Engineer: The target is an ABM domain-containing protein from Gammaproteobacteria: MNPQIVIALYKPHEGKDADLRALIDQHIPTLRKLELITDRPALLARSRNGTYVEIFEWRESGRAHEHPEVARIWEAMEQVADLPSLDSLEEASRAFPHFQPVR

The starting binder is a nanobody, numbered sequentially along its chain: EVQLVESGGGLVQAGDSLRLSCTASGRTSSILGTAWFRQAPGKEREFVSVISYYEGSTDYADSVRGRFSISADSAKNTVYLQMNSLKPEDTAVYYCAVRNGFITPGYLRPSYYDHWGQGTQVTVSS

The two are predicted to dock like this:
């Protein structure tokens, strides 16, 4: 499959922002270590409602779902966050949306 | 609130092809992959194939690898199973299934999935 840029949204459950952030901080480094993503730098931003927006590019040959290290992070994220669609964000209805940079 | 509808089943001869469709509706925003299972008479549901939308990857049961192909059309909320070189042993009711969240190890098990379609019958005569 060709490389694909993904926009991943993580909305923390109430009181779980710090737990989610710790997992997000592990996510891209783990994917990069496992050579699952391209060298294109990832972006991390935050919407007004506290949803994290993570933008990165899968490597064509990546099979992230097969790696226990990735599964552990993803399963932990599910316990502390929802995975909403882009259109759930107020920003999605604006022509030139702005997001808060996280790092 | 998720509904899955399979279509495309039928009666065919060995060697024929069929394409199954699974269309999702309702609250689909947290669904990041779709699997196909099948159940022959007197047997438990068995894994056929899965597609993970998050990284765009696929997997197949050994019995169908090289003959079946799974694909997705996100614009239509539809996943397809192209079944080529059909054999009598492929006769079964085919179900699509989804869970909320990522596709992770465990996807081979029916209990992994939260929502199921009603199934579509595929019958392959010799």
């Amino acid at each position: 499959m060709n490389p694909q840029i993904v926009i991943a949204l993580y909305k923390p459950h109430e009181g779980k922002d710090a737990d989610l952030r710790a997992l997000i901080d592990q996510h891209i480094p783990t994917l990069r270590k496992l050579e699952l993503i391209t060298d294109r730098p990832a972006l991390l931003a935050r919407s007004r409602n506290g949803t994290y927006v993570e933008i990165f590019e899968w490597r064509e040959s990546g099979r992230a779902h097969e790696h226990p290290e990735v599964a552990r992070i993803w399963e932990a994220m599910e316990q502390v966050a929802d995975l909403p669609s882009l259109d759930s964000l107020e920003e999605a209805s604006r022509a030139f949306p702005h997001f808060q940079p996280v790092r | 609130e998720v509904q899955l509808v399979e279509s495309g089943g039928g009666l065919v001869q060995a060697g024929d092809s069929l394409r199954l469709s699974c269309t999702a509706s309702g609250r689909t925003s947290s669904i990041l992959g779709t699997a196909w299972f099948r159940q022959a008479p007197g047997k438990e549901r068995e894994f056929v194939s899965v597609i993970s939308y998050y990284e765009g990857s696929t997997d197949y049961a050994d019995s169908v690898r090289g003959r079946f192909s799974i694909s997705a059309d996100s614009a239509k909320n539809t996943v397809y199973l192209q079944m080529n070189s059909l054999k009598p042993e492929d006769t079964a009711v085919y179900y699509c299934a989804v869970r909320n969240g990522f596709i992770t190890p465990g996807y081979l098990r029916p209990s992994y999935y939260d929502h199921w379609g009603q199934g579509t019958q595929v019958t392959v005569s010799s």

Where does it sit?

Analyst: Every structure and outcome here is a computed prediction, with no assay behind it. In CDR2, binder Y54 lies among target V6, A8, H27, F56, W58 and W74, while binder E55 and S57 hydrogen-bond to target H65. CDR3 runs along target helix residues A71, W74, E75 and E78, and CDR1 reaches target L83.

Engineer: What does G101→N do? This CDR3 glycine only grazes target E78 and L83.

Analyst: The variant ranks worse, so the start remains the working design. No reliable pose emerges, which leaves the cause open, though the loop may need glycine's small size or backbone freedom.

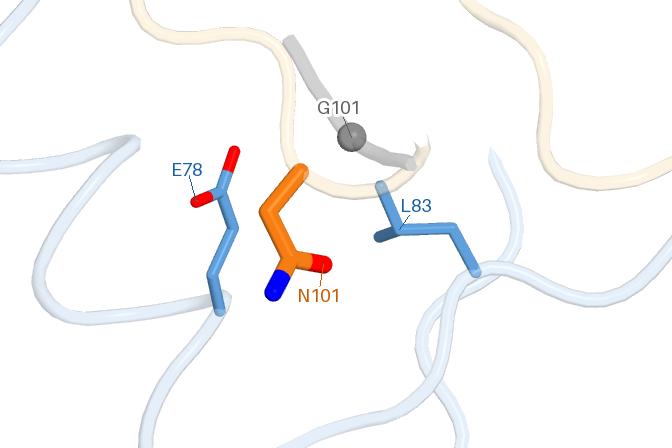
G101→N laid onto the earlier design's pose near target E78 and L83, with the old side chain gray, the new one orange and target residues blue. These views use one predicted model apiece and draw its polar contacts as dashes; the description keeps to bonds found in a majority of the models.

Engineer: And Y54→F? The tyrosine sits in that largely hydrophobic pocket and hydrogen-bonds to target Y10.

Analyst: Predicted affinity increases, and F54 enters the working design. The bond to target Y10 disappears, but the ring keeps its packing partners, and the backbone still bonds to target W58. Burying the hydroxyl probably costs more than its hydrogen bond repays.

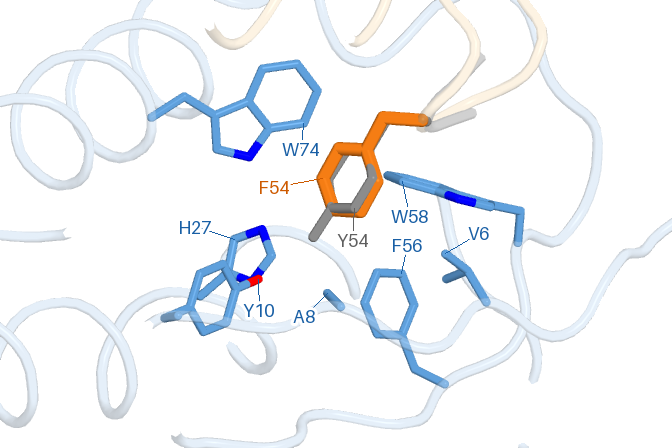
Y54→F among target V6, A8, Y10, H27, F56, W58 and W74.

Engineer: How about L32→Y + S57→F? Binder L32 brushes target L83, while binder S57 rests on target G62 and hydrogen-bonds to H65.

Analyst: The pair ranks about the same and is not kept. The tyrosine packs against target L83, and the phenylalanine against G62 and H65. Binder E55 gains backbone partners, but the serine's hydrogen bond goes and CDR3 loses some packing, so gains and losses may cancel.

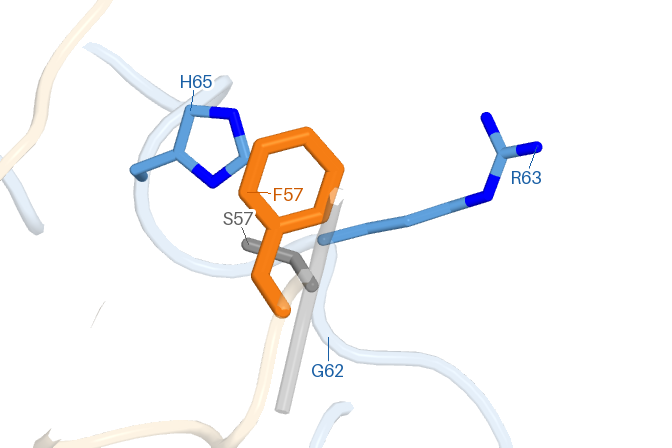
S57→F beside target G62, R63 and H65.

Engineer: What about F54→L + E55→K? Binder F54 fills the pocket, and E55 lies against target W58 and A64 while bonding to H65.

Analyst: Together they are predicted to weaken binding, and both are dropped. The variant cannot be placed with confidence. Either the lost ring or the reversed charge could be responsible.

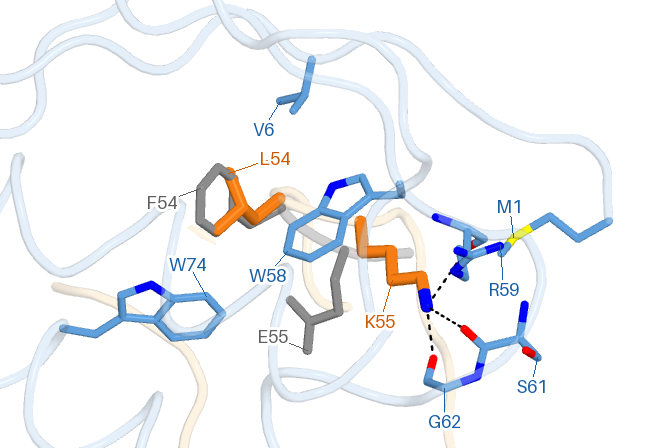
F54→L + E55→K with target V6, W58, R59, G62 and W74.

Engineer: And F54→L alone, replacing the ring that touches target F56, W58 and W74?

Analyst: That also ranks worse, so F54 stays. Again there is no dependable pose. Leucine is hydrophobic too, which suggests that the pocket needs the size or flat shape of an aromatic ring.

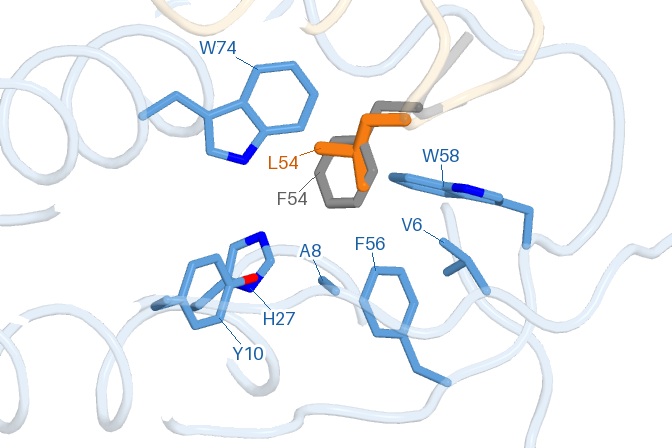
F54→L among target V6, A8, Y10, H27, F56, W58 and W74.

Engineer: In CDR3, P105 leans on target A71. What happens with P105→F?

Analyst: It is predicted to be harmless but brings no gain, so proline stays. The ring spreads across target H65, E66, P68 and A71, and new hydrogen bonds appear elsewhere. However, binder S57 loses its bond to target H65, and binder T104 its packing against target E75, which may offset the extra surface.

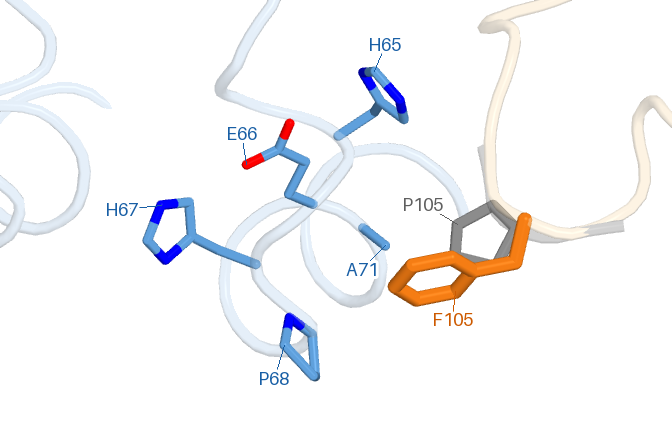
P105→F beside target H65, E66, P68 and A71.

Engineer: Take S30→Y + R99→H + I103→Y. Binder S30 skims target L83, binder R99 forms a salt bridge with target E78, and binder I103 lightly touches target H65 and W74.

Analyst: Predicted affinity decreases, and none is carried forward. With no trustworthy pose, the contacts offer no explanation. Histidine is mostly neutral and would probably give up the salt bridge, but either tyrosine could also contribute.

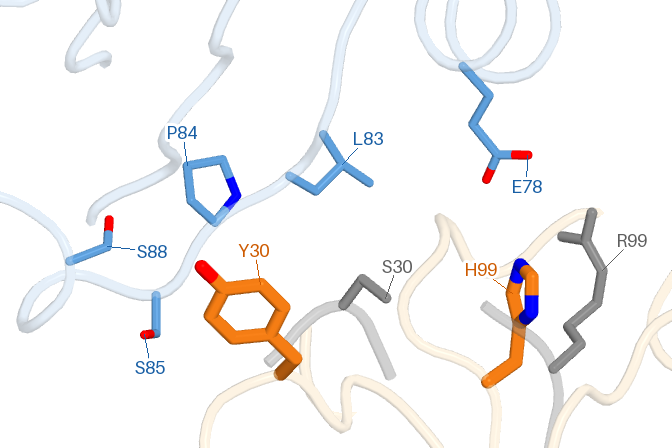
S30→Y + R99→H with target E78, L83, P84 and S85.

Engineer: What does G106→R do? This CDR3 glycine has no lasting contact with the target.

Analyst: The variant ranks far better and becomes the working design. The arginine lies along target E75 and forms a salt bridge with it. Among other shifts, binder Y107 moves from target H65 to E75, and binder D59 replaces S57 in bonding to target H65. The likely gain is a positive charge reaching an acidic side chain from a previously idle position.

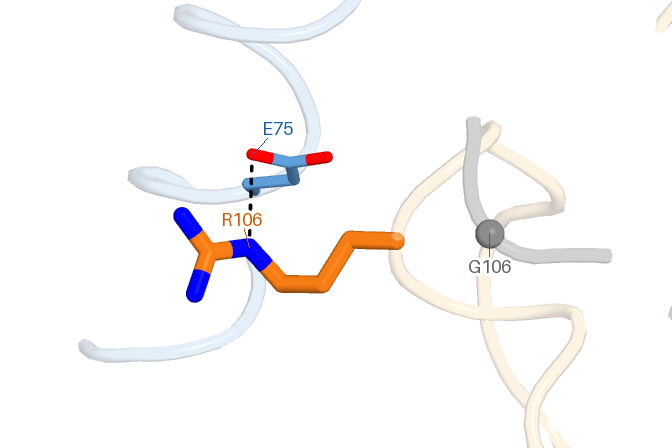
G106→R beside target E75.

Engineer: And S30→N + E55→D + Y113→F? Binder S30 now grazes target S85. Binder E55 packs against target W58, A64, H65 and W74 and hydrogen-bonds along R63 to H65. Binder Y113 makes no steady contact.

Analyst: The combination is predicted to strengthen binding, and all three are kept. Binder N30 hydrogen-bonds to the side chain and backbone of target S85. The shorter D55 keeps bonds to the backbone of target A64 and H65, and binder F113 still has no stable partner. The asparagine's bonds are a plausible cause, but this variant cannot separate the mutations.

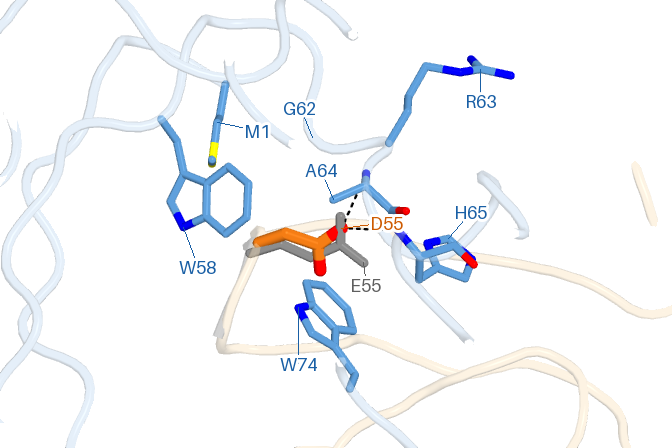
E55→D with target W58, R63, A64, H65 and W74.

Engineer: What about N30→L, replacing the asparagine bonded to target S85?

Analyst: Predicted affinity decreases sharply, so N30 stays. Leucine only brushes target L83 and P84, and its side chain cannot hydrogen-bond. Binder F54 and R106 also lose some packing. This edge of the site seems to reward a polar partner for target S85.

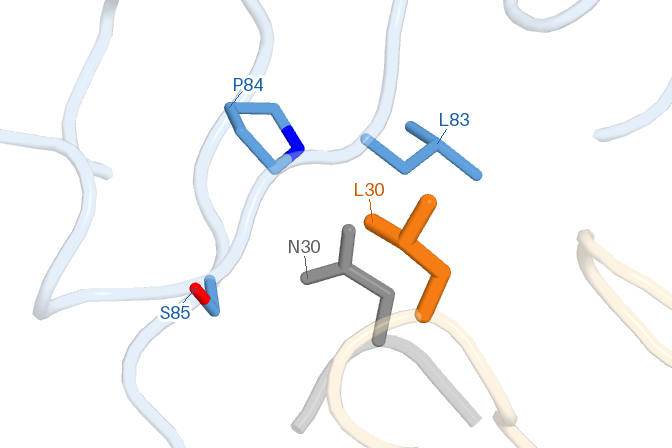
N30→L near target L83, P84 and S85.

Engineer: How does L32→Y + G56→R + P105→S fare? Binder L32 rests on target L83. Binder G56 just reaches target M1 and G62, and binder P105 skims target H65.

Analyst: It ranks worse, leaving the working design unchanged. The tyrosine packs against target L83 and bonds to its backbone, the arginine meets target Q4 and S61, and the serine hardly touches H65. Binder T104 loses its packing against target W74, but the contacts do not clearly explain the decline.

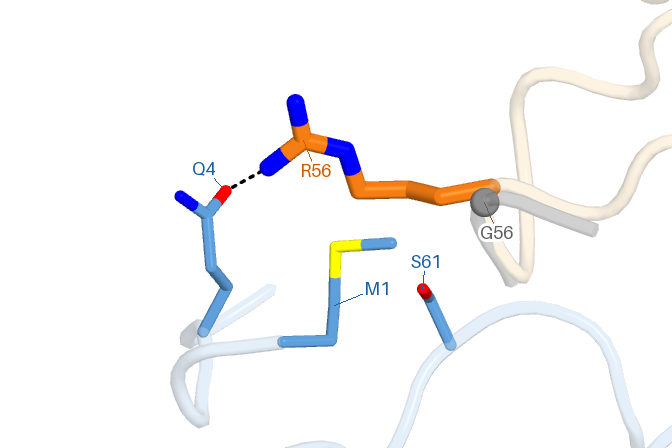
G56→R beside target M1, Q4 and S61.

Engineer: And I103→K? The isoleucine makes only glancing contact with target H65 and W74.

Analyst: It is predicted to be very harmful and is discarded. No convincing pose results. The isoleucine may support the shape of CDR3, or a charge may be costly so near the hydrophobic patch. Light contact does not necessarily make a position free to change.

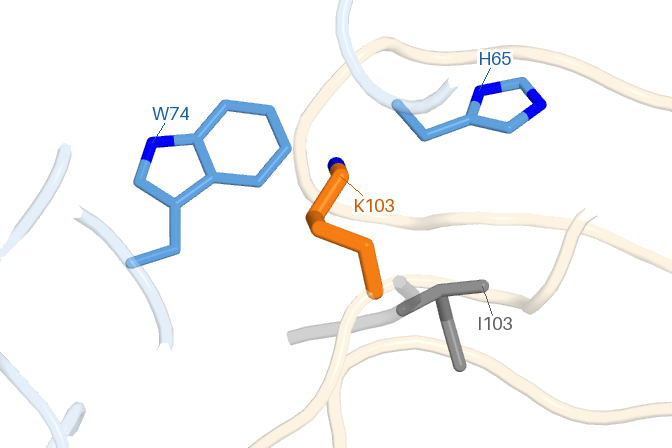
I103→K near target H65 and W74.

Engineer: What about L32→G + D55→E? Binder L32 lies against target L83. Binder D55 touches target W58, A64 and W74 and bonds to the backbone of A64 and H65.

Analyst: The pair is predicted to be helpful, and both join the working design. Binder G32 has no steady contact, while the restored glutamate again bonds to the side chain of target H65. Binder D59 and P105 also engage that histidine, and binder F102 regains packing against target E78. Longer reach or a more flexible CDR1 could help. Since aspartate was itself part of an improved variant, glutamate's advantage is unproven.

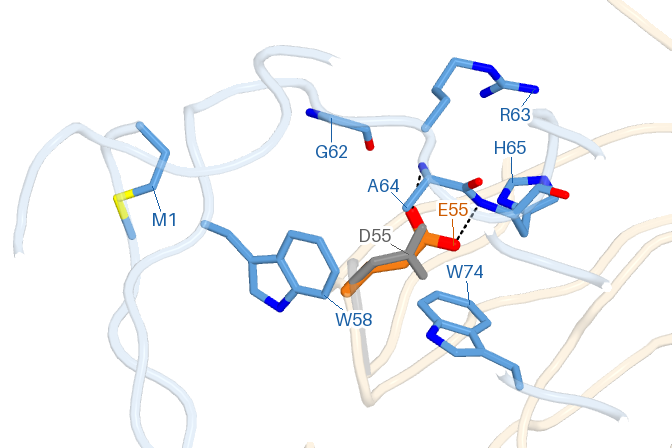
D55→E with target W58, R63, A64, H65 and W74.

Engineer: Consider R99→L + I103→R. Binder R99 holds the salt bridge to target E78, and binder I103 still grazes target H65 and W74.

Analyst: This ranks far worse, and neither is kept. The leucine makes no lasting contact, and binder R103 takes over the salt bridge to target E78. Meanwhile, binder N30 loses its bonds to target S85, and binder E55 its packing against target W58. Making the bridge from another position may shift the whole binder. Given the lysine result, a positive charge at 103 may also be harmful in itself.

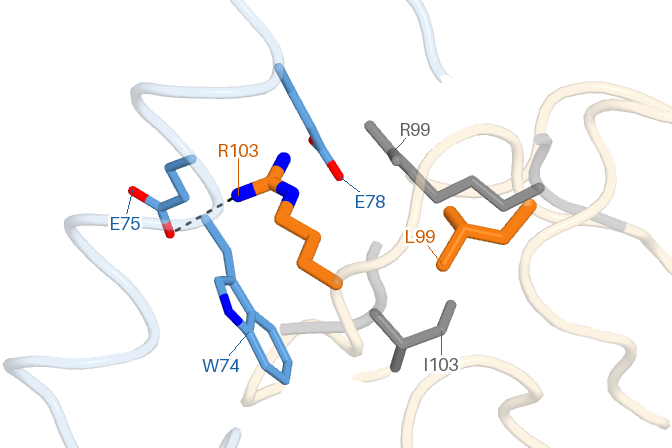
R99→L + I103→R with target W74, E75 and E78.

Engineer: What does F54→V do? The ring still contacts target V6, A8, H27, F56, W58 and W74.

Analyst: It is predicted to weaken binding greatly, so F54 remains. Valine keeps the backbone bond to target W58 but packs only against W74. It is probably too short to fill the pocket, consistent with leucine also falling behind phenylalanine.

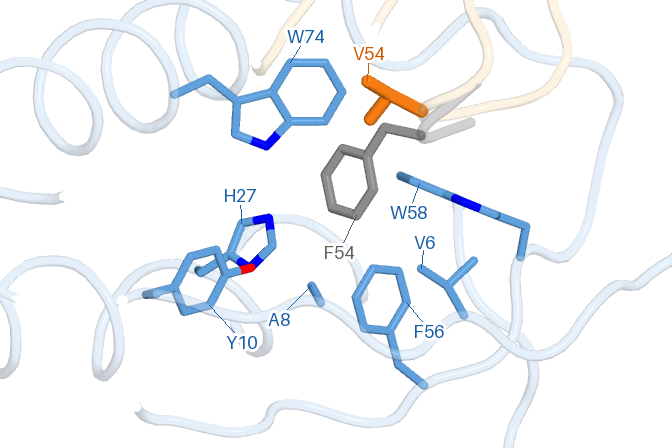
F54→V among target V6, A8, Y10, H27, F56, W58 and W74.

Engineer: And T104→Y? The threonine nestles against target A71, W74 and E75 and hydrogen-bonds to E75.

Analyst: Predicted affinity decreases steeply, and threonine stays. The tyrosine packs against target W74, E75 and E78, bonding to E78 and the backbone of W74. But the threonine's bond to E75 is gone, as are those from binder F102 to target E78 and from binder D59 to target H65. The bulky ring probably disturbs how CDR3 sits on the helix.

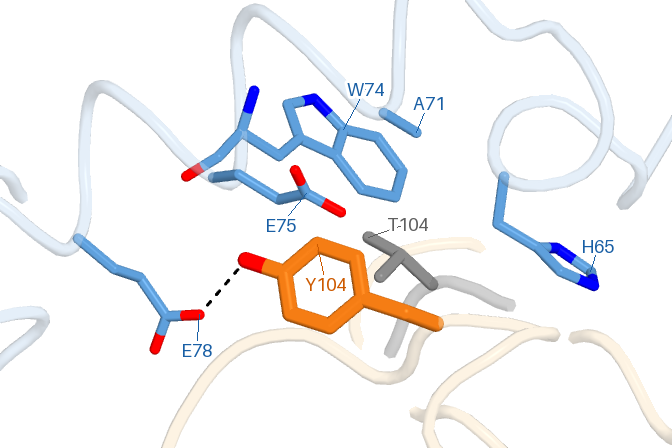
T104→Y with target H65, A71, W74, E75 and E78.

Engineer: Which design is best overall?

Analyst: The one carrying S30→N + L32→G + Y54→F + G106→R + Y113→F, with position 55 back at glutamate. It ranks far better than the start, and its interface is predicted with confidence.

Its sequence is: EVQLVESGGGLVQAGDSLRLSCTASGRTSNIGGTAWFRQAPGKEREFVSVISYFEGSTDYADSVRGRFSISADSAKNTVYLQMNSLKPEDTAVYYCAVRNGFITPRYLRPSYFDHWGQGTQVTVSS

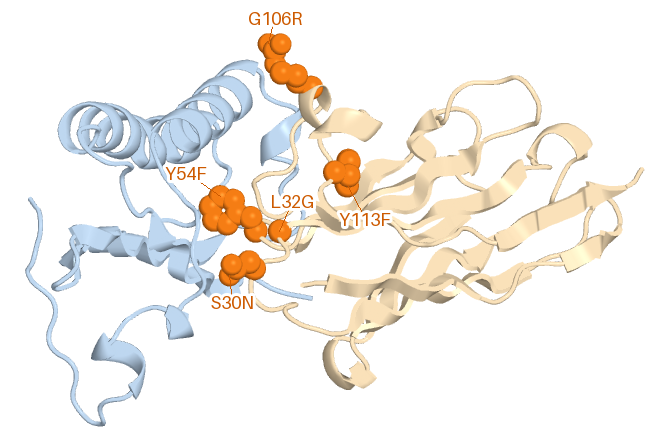
The whole final complex, with the target pale blue, the binder pale orange and side chains that differ from the start as orange spheres.

Engineer: So what does this target want from a binder?

Analyst: The predictions favor phenylalanine at binder position 54, filling the pocket lined by target V6, A8, H27, F56, W58 and W74. Beside it, they favor an acidic residue at binder 55 bonding to the backbone of target A64 and H65. At the edge, asparagine at binder 30 suits target S85.

Along the acidic helix, they favor arginines at binder 99 and 106, paired with target E78 and E75 respectively, and a compact threonine at binder 104. Binder F102 covers target W74, M77 and L83, though no variant tests it, and the separate effects of binder G32 and F113 are unknown.

On the binder, the predictions argue against smaller aliphatic residues at 54, leucine at 30, asparagine at 101, positive charge at 103 and a bulky ring at 104. They do not favor adding contacts at the expense of those already holding the interface together.